E140 sat within a run of three glutamates on the target, a DUF488 domain-containing protein from Pseudomonadota.

Wait: the sequences must come before any numbering, so the residue is best pictured first simply as an acidic side chain beside a phenylalanine, on a largely helical surface.

Target sequence: MVVTKPKLYTIGYENVGQADFVAALKAAKVKTLVDVREVANSRRAGFAKKSLSAALDKAGITYIHMKPLGTPKAGREAARKGDAKTMSRIFEAKLVEPESQLALAQTADLAKRGRTCIMCLEHDWRGCHRAIVAAHIEEEFALKPEHLSPAPR

Starting minibinder, 93 residues: MTEEERKMELAKVIGRILKKAQKKYKALEEEAGKAGEKHYRKLRRALFAVFMDALYINPDVTIEEVEETLEKKLKEFVKELEAVAKKEAKKRQ

Here is the predicted structure of the unmutated complex.
């Protein structure tokens, strides 16, 4: 029997407390959380890199921050204005950079070896750059994503 | 060369090929239509398969061998894309 199954998940923490966020990851048996935020220093209680990493460690979940899979400032500004086309164009241009390609390949390899989840802020994955990351992994590495939706607080 | 240095050099190689592919596809995107998009997606899948193989399956393959393989796939894609673009342009006349 296979103990660990290849799988890619996505998750957002918008309006989700840290405890419920970690519980959702545990329920899905996630082994590795890949943080695709450009800036992992969050003002949200429990979601700054250091605090989140500590909580995940206690839950037996490995935390990895992959800044090269984050949206550049100009792309984040476009997303805040609701300009998804501009955000996508900017993020896609970044993804061809060597550091981003290596991070994408590493994420795909992790997901092939065990249950791996990528994270960013937005509740709705469709409006977030994590959707673009997930689409690339699905198309380029043949791993179908599952989008986790922890209950909003 | 360290394992990390090798991985970065492989990433630089695929990045160059991806940029070339993107530039060519963008130049012919309108003319090539959905058929061109399909060829572009197929190319990307093939490029990443070579990349993953070199990173995680066959660590002894040289960077030069990887680059030669990726360049060959790019060249085949460009020929196919141009052929599709000509075929689609002919339909509009």
């Amino acid at each position: 029997m296979v103990v660990t199954k290849p799988k890619l998940y996505t998750i957002g923490y918008e309006n989700v407390g840290q405890a419920d966020f970690v519980a959702a990851l545990k329920a899905a048996k996630v082994k590795t959380l890949v943080d695709v935020r450009e800036v992992a220093n969050s003002r949200r209680a429990g979601f700054a890199k250091k605090s989140l990493s500590a909580a995940l460690d206690k839950a037996g979940i490995t935390y990895i921050h992959m800044k090269p899979l984050g949206t550049p400032k100009a792309g984040r500004e476009a997303a805040r204005k609701g300009d998804a086309k501009t955000m996508s164009r900017i993020f896609e241009a970044k993804l061809v950079e060597p550091e981003s390609q290596l991070a994408l390949a590493q994420t795909a390899d992790l997901a092939k070896r065990g249950r791996t989840c990528i994270m960013c802020l937005e509740h709705d994955w469709r409006g977030c750059h994590r959707a673009i990351v997930a689409a690339h992994i699905e198309e380029e590495f043949a791993l179908k994503p599952e989008h986790l939706s922890p209950a909003p607080r | 060369m360290t394992e990390e240095e090798r991985k970065m050099e492989l990433a630089k190689v695929i990045g160059r090929i991806l940029k070339k592919a993107q530039k060519k596809y963008k130049a012919l995107e309108e003319e090539a239509g959905k058929a061109g998009e399909k060829h572009y997606r197929k190319l990307r899948r093939a490029l990443f398969a070579v990349f993953m193989d070199a990173l995680y399956i066959n660590p002894d393959v040289t960077i030069e061998e990887v680059e030669e393989t990726l360049e060959k796939k790019l060249k085949e894609f460009v020929k196919e894309l141009e052929a599709v673009a000509k075929k689609e342009a002919k339909k509009r006349q």

All structures and outcomes here were computed rather than measured, with effects on binding judged from the interfaces of predicted complexes.

The starting binder met the target with two helices. Its first helix laid residues from K7 to K19 against the target's V96, P98, Q101 and L102. Its second brought R44, R45 and F48 to the acidic patch around target E140, while F51, M52, L55 and Y56 lay along the target helix running from Q101 to D109. Each variant was compared with its parent, the best design up to that point.

R44->E, in the binder's second helix, was predicted to bind far worse. The arginine had formed a salt bridge with target E140, and with glutamate there the binder could not be placed reliably. The likely cause was the charge reversal, which would replace an attraction with a repulsion at the acidic patch.

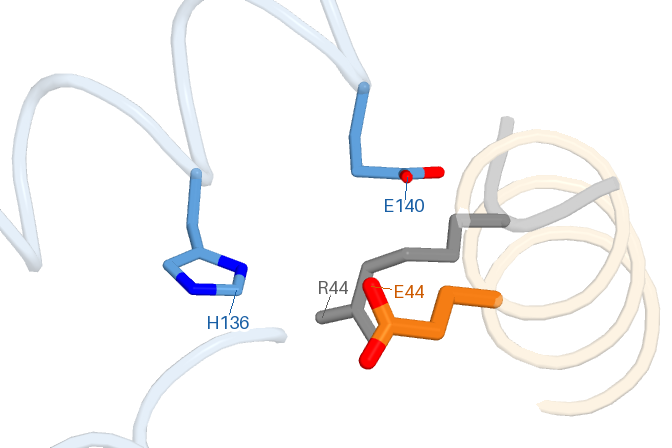
R44->E near target H136 and E140, with the old side chain in gray, the new one in orange and the target's residues in blue. The close-ups each come from a single predicted structure, whose polar contacts are dashed; a bond that most other predictions lack is treated as absent in the text.

R41->F, about a turn earlier on the same helix, left predicted binding essentially unchanged. Arginine had only grazed target E139, and phenylalanine did the same. The ring apparently found little to cover at this edge of the interface, and the starting design remained the parent.

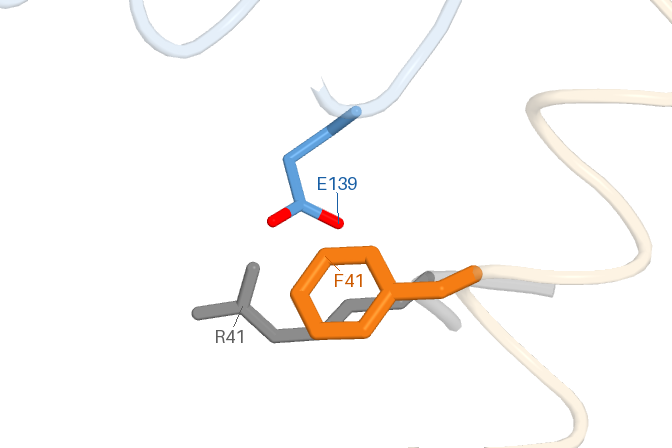
R41->F beside target E139.

In the first helix, A11->M was computed to be strongly unfavorable. The alanine's methyl group had rested against target P98 and L102, whereas the methionine variant gave no trustworthy complex. A longer side chain may not have fitted where the helices approached so closely, at least in the original arrangement.

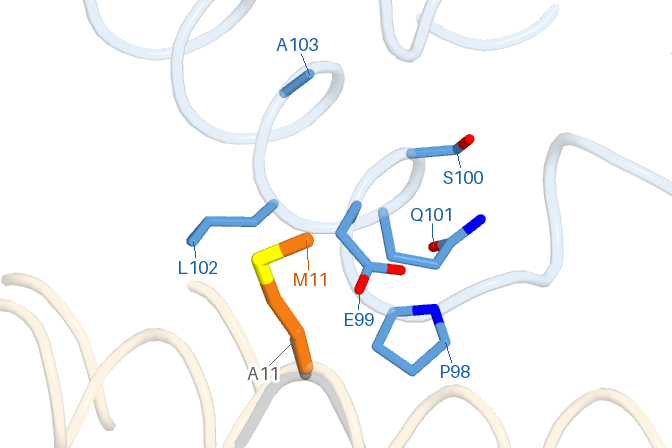
A11->M laid onto the parent's pose, with target residues P98 through A103.

With A11->L, predicted binding stayed about level with the parent's. The binder shifted, so that leucine lay against target Q106 instead of P98 and L102. Binder K7 gained a salt bridge to D109 but also approached the like-charged R113, and binder L18 reached P98. Meanwhile binder K12, F48 and M52 lost their respective contacts with P98, E140 and A105. A larger residue could thus be accommodated through a rearrangement, though the contacts did not explain why leucine managed this and methionine did not. Alanine was retained.

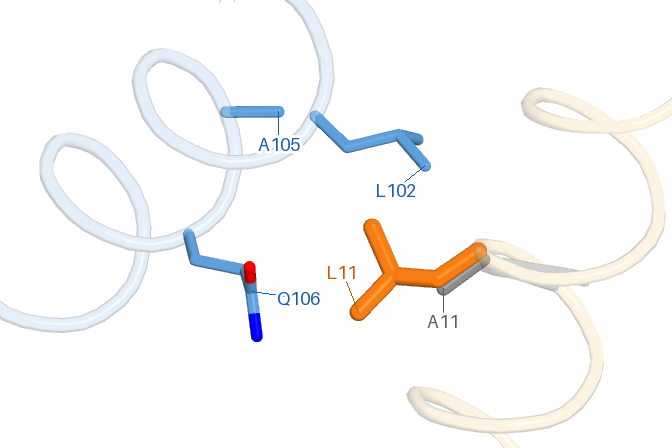
A11->L with the parent laid onto the new pose, near target L102, A105 and Q106.

R41->Q made no appreciable difference to predicted binding. Glutamine, like arginine, only brushed target E139. Binder R44 picked up a salt bridge to that glutamate, but this brought no overall gain, and the substitution was not kept.

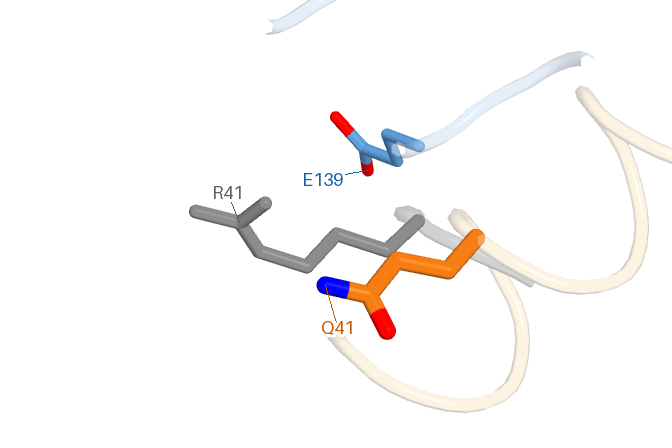
R41->Q next to target E139.

The F51->D variant was predicted to bind much worse. In the second helix, the phenylalanine had packed against target Q101 and A105, while aspartate scarcely reached A105. The substitution probably both removed a broad packing surface and put a charge where shedding water would be costly.

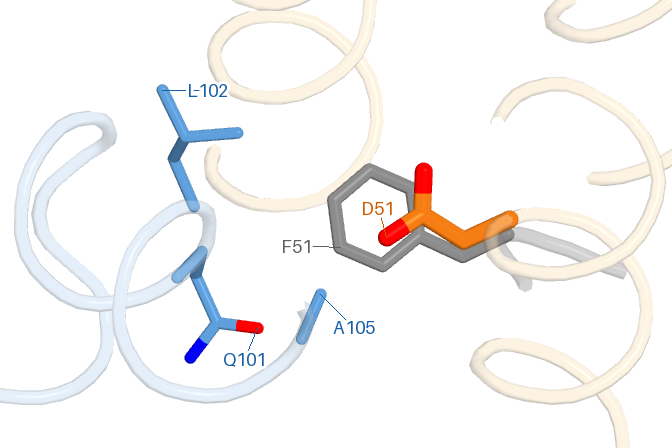
F51->D with target Q101, L102 and A105.

K12->L, in the first helix, was computed to be highly unfavorable. Lysine had lain against target P98, and the leucine variant had no dependable docked arrangement. That contact alone did not explain so large an effect, since leucine can also pack on proline. Losing a positive charge near an acidic surface may have contributed.

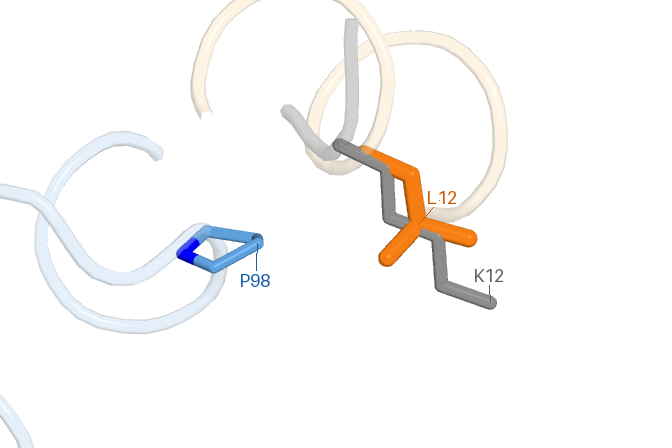
K12->L beside target P98.

F48->K was predicted to bind far better. The phenylalanine, in the second helix, had packed against target E140 and F141. Lysine preserved both contacts and added a salt bridge to E140 and a hydrogen bond to target Q101. Nearby, binder R41 settled against E139 and R44 formed a salt bridge with it. Lysine seemed to suit this mixed site because its methylene groups could supply the packing while its amine engaged polar partners that a phenyl ring could not. This variant became the parent.

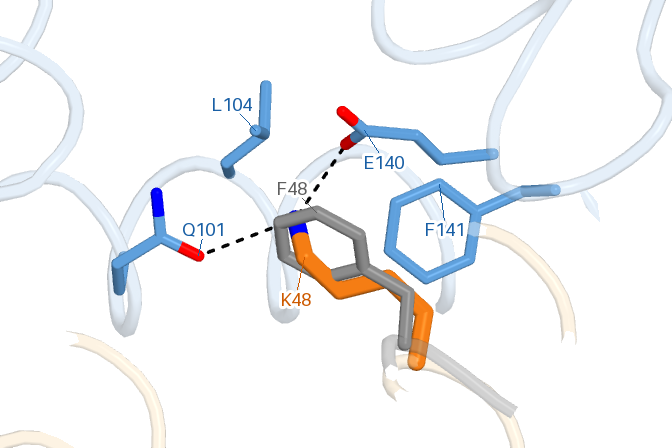
F48->K among target Q101, L104, E140 and F141.

On that background, R44->K was computed to be unfavorable. Arginine had bridged to both target E139 and E140 and packed against the latter, but lysine made only glancing contact with E139. Positive charge alone was evidently insufficient, and the longer reach and broad guanidinium group of arginine probably allowed it to span both carboxylates.

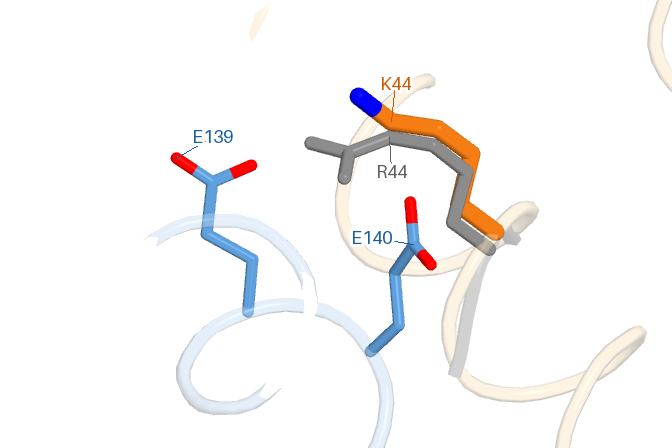
R44->K facing target E139 and E140.

The same exchange at the neighboring turn, R41->K, was predicted to bind better. Arginine had rested on target E139, whereas lysine hardly met it, so the contacts did not account for the gain. K41 was carried forward with K48 in the new parent.

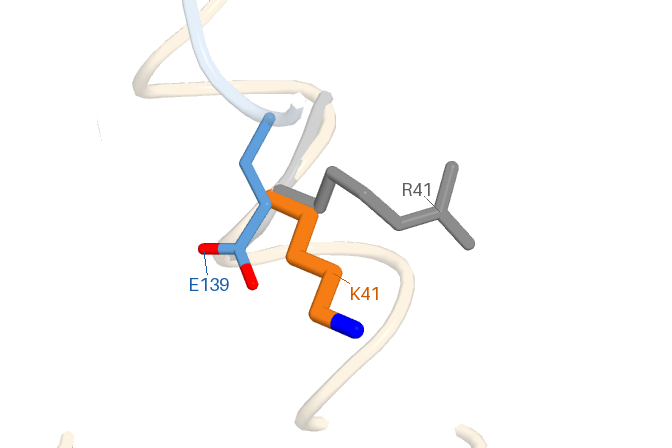
R41->K near target E139.

For K48->E, the prediction was far worse binding. Lysine had linked target Q101, E140 and F141, and with glutamate no reliable complex emerged. A carboxylate would presumably be repelled by E140. This fitted the order at position 48, where the positive side chain fared best, the neutral aromatic came next and the negative one fared poorly.

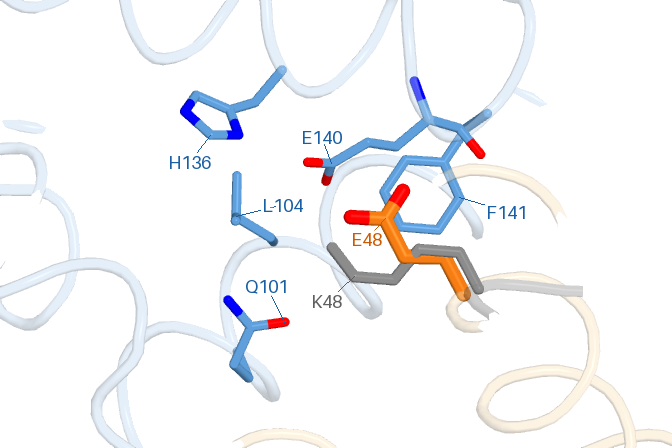
K48->E laid onto the parent's pose, with target Q101, L104, H136, E140 and F141.

K26->Y, farther along the first helix, was computed to be favorable. Lysine had made no consistent contact with the target, while tyrosine packed against target R89. Elsewhere, binder L18 reached V96, Q22 hydrogen-bonded to the backbone of target E92, and K41 formed a salt bridge with E139, although binder M52 lost contact with A108. An aromatic ring offers an arginine a flat surface without a competing positive charge, which may have helped seat this end of the helix. The variant became the parent.

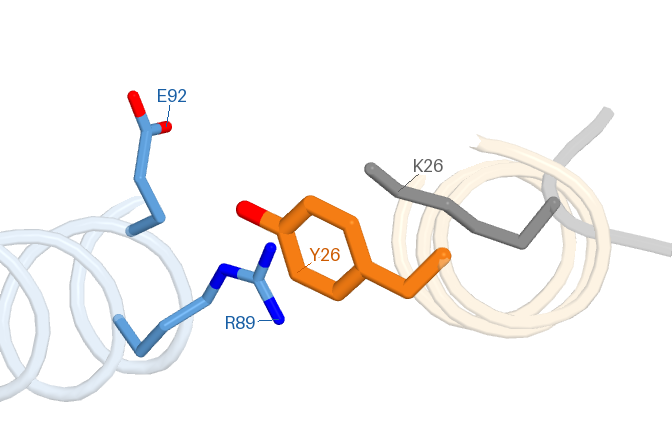
K26->Y with target R89 and E92.

L55->D, in the second helix, was predicted to bind worse. In this parent the leucine only lightly touched target L102 and A105, and aspartate held no steady contact. Binder M52 also lost its packing against A105 and D109, and K19 its contact with V96, though R44 gained one with target H136. A negative charge beside this mostly nonpolar patch may have unsettled the surrounding packing.

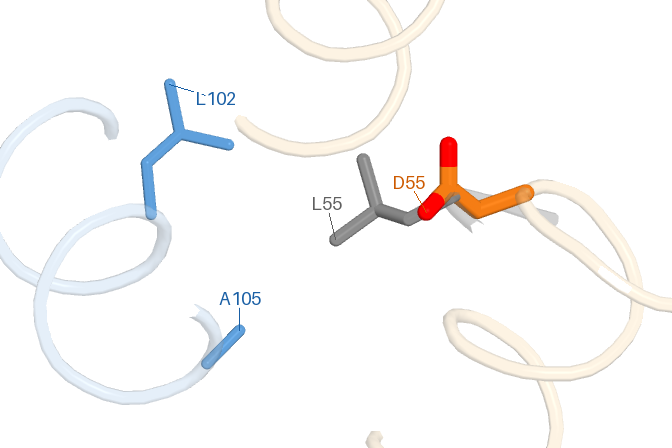
L55->D near target L102 and A105.

M52->V was computed to be roughly neutral. Methionine had stretched across target A105, D109 and F141, while the shorter valine kept only F141. The extra reach seemed to add little, and the parent stayed as it was.

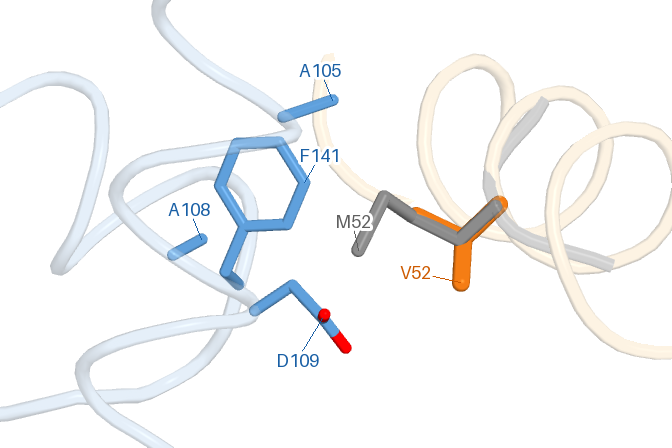
M52->V with target A105, A108, D109 and F141.

Predicted binding also held steady with I14->V in the first helix. Both side chains packed against target Q101, suggesting that isoleucine's additional carbon was dispensable. The substitution was not carried forward.

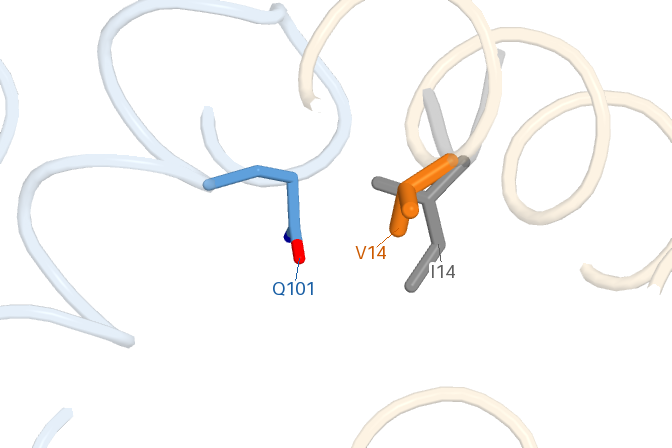
I14->V beside target Q101.

K19->R was predicted to bind about as well as the parent and was not adopted. Either residue lay against target V96 from the first helix. That contact probably used the aliphatic stem the two share, leaving little to distinguish their charged ends.

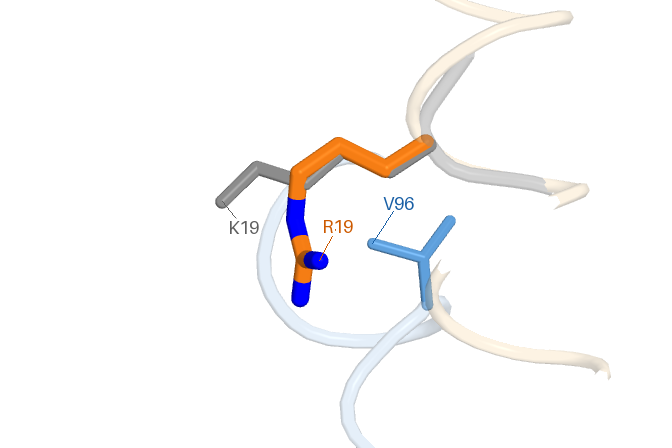
K19->R next to target V96.

The best design overall carried K26->Y + R41->K + F48->K. It was predicted to bind far better than the starting design, and its interface was modelled with confidence.

Final sequence: MTEEERKMELAKVIGRILKKAQKKYYALEEEAGKAGEKHYKKLRRALKAVFMDALYINPDVTIEEVEETLEKKLKEFVKELEAVAKKEAKKRQ

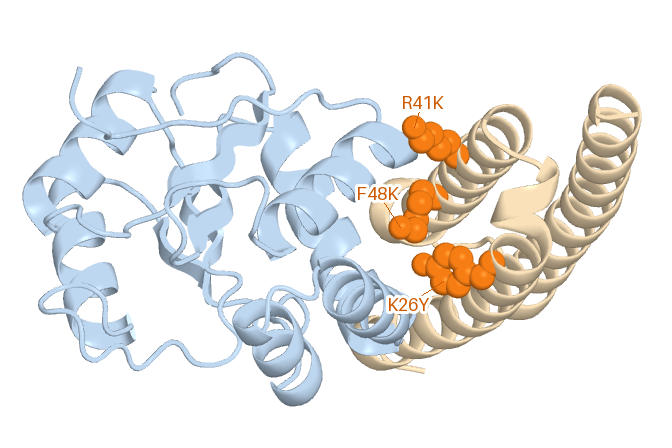
The whole final complex, with the target in pale blue, the binder in pale orange and the side chains of K26->Y + R41->K + F48->K as orange spheres.

Taken together, the predictions favored a binder whose second helix presented particular positive side chains to target E139 and E140. They preferred lysine at binder position 48, where it joined Q101, E140 and F141, and arginine at 44, where it spanned both glutamates. The more tolerant position 41 did best with lysine. Binder R45 hydrogen-bonded to the backbone of target E138 and E139, but was never varied.

Beside this charged patch, the predictions favored nonpolar packing, with binder F51 against target Q101 and A105, and L55 close by. On the first helix they favored tyrosine at 26 against target R89, which also formed a salt bridge with binder E29, together with lysine at 12 and alanine at 11 beside target P98. Conservative substitutions at binder positions 14, 19 and 52 made little difference. The changes to avoid, by these predictions, were acidic residues at 44, 48, 51 or 55, lysine at 44, leucine at 12 and methionine at 11, where leucine was tolerated with a shifted pose.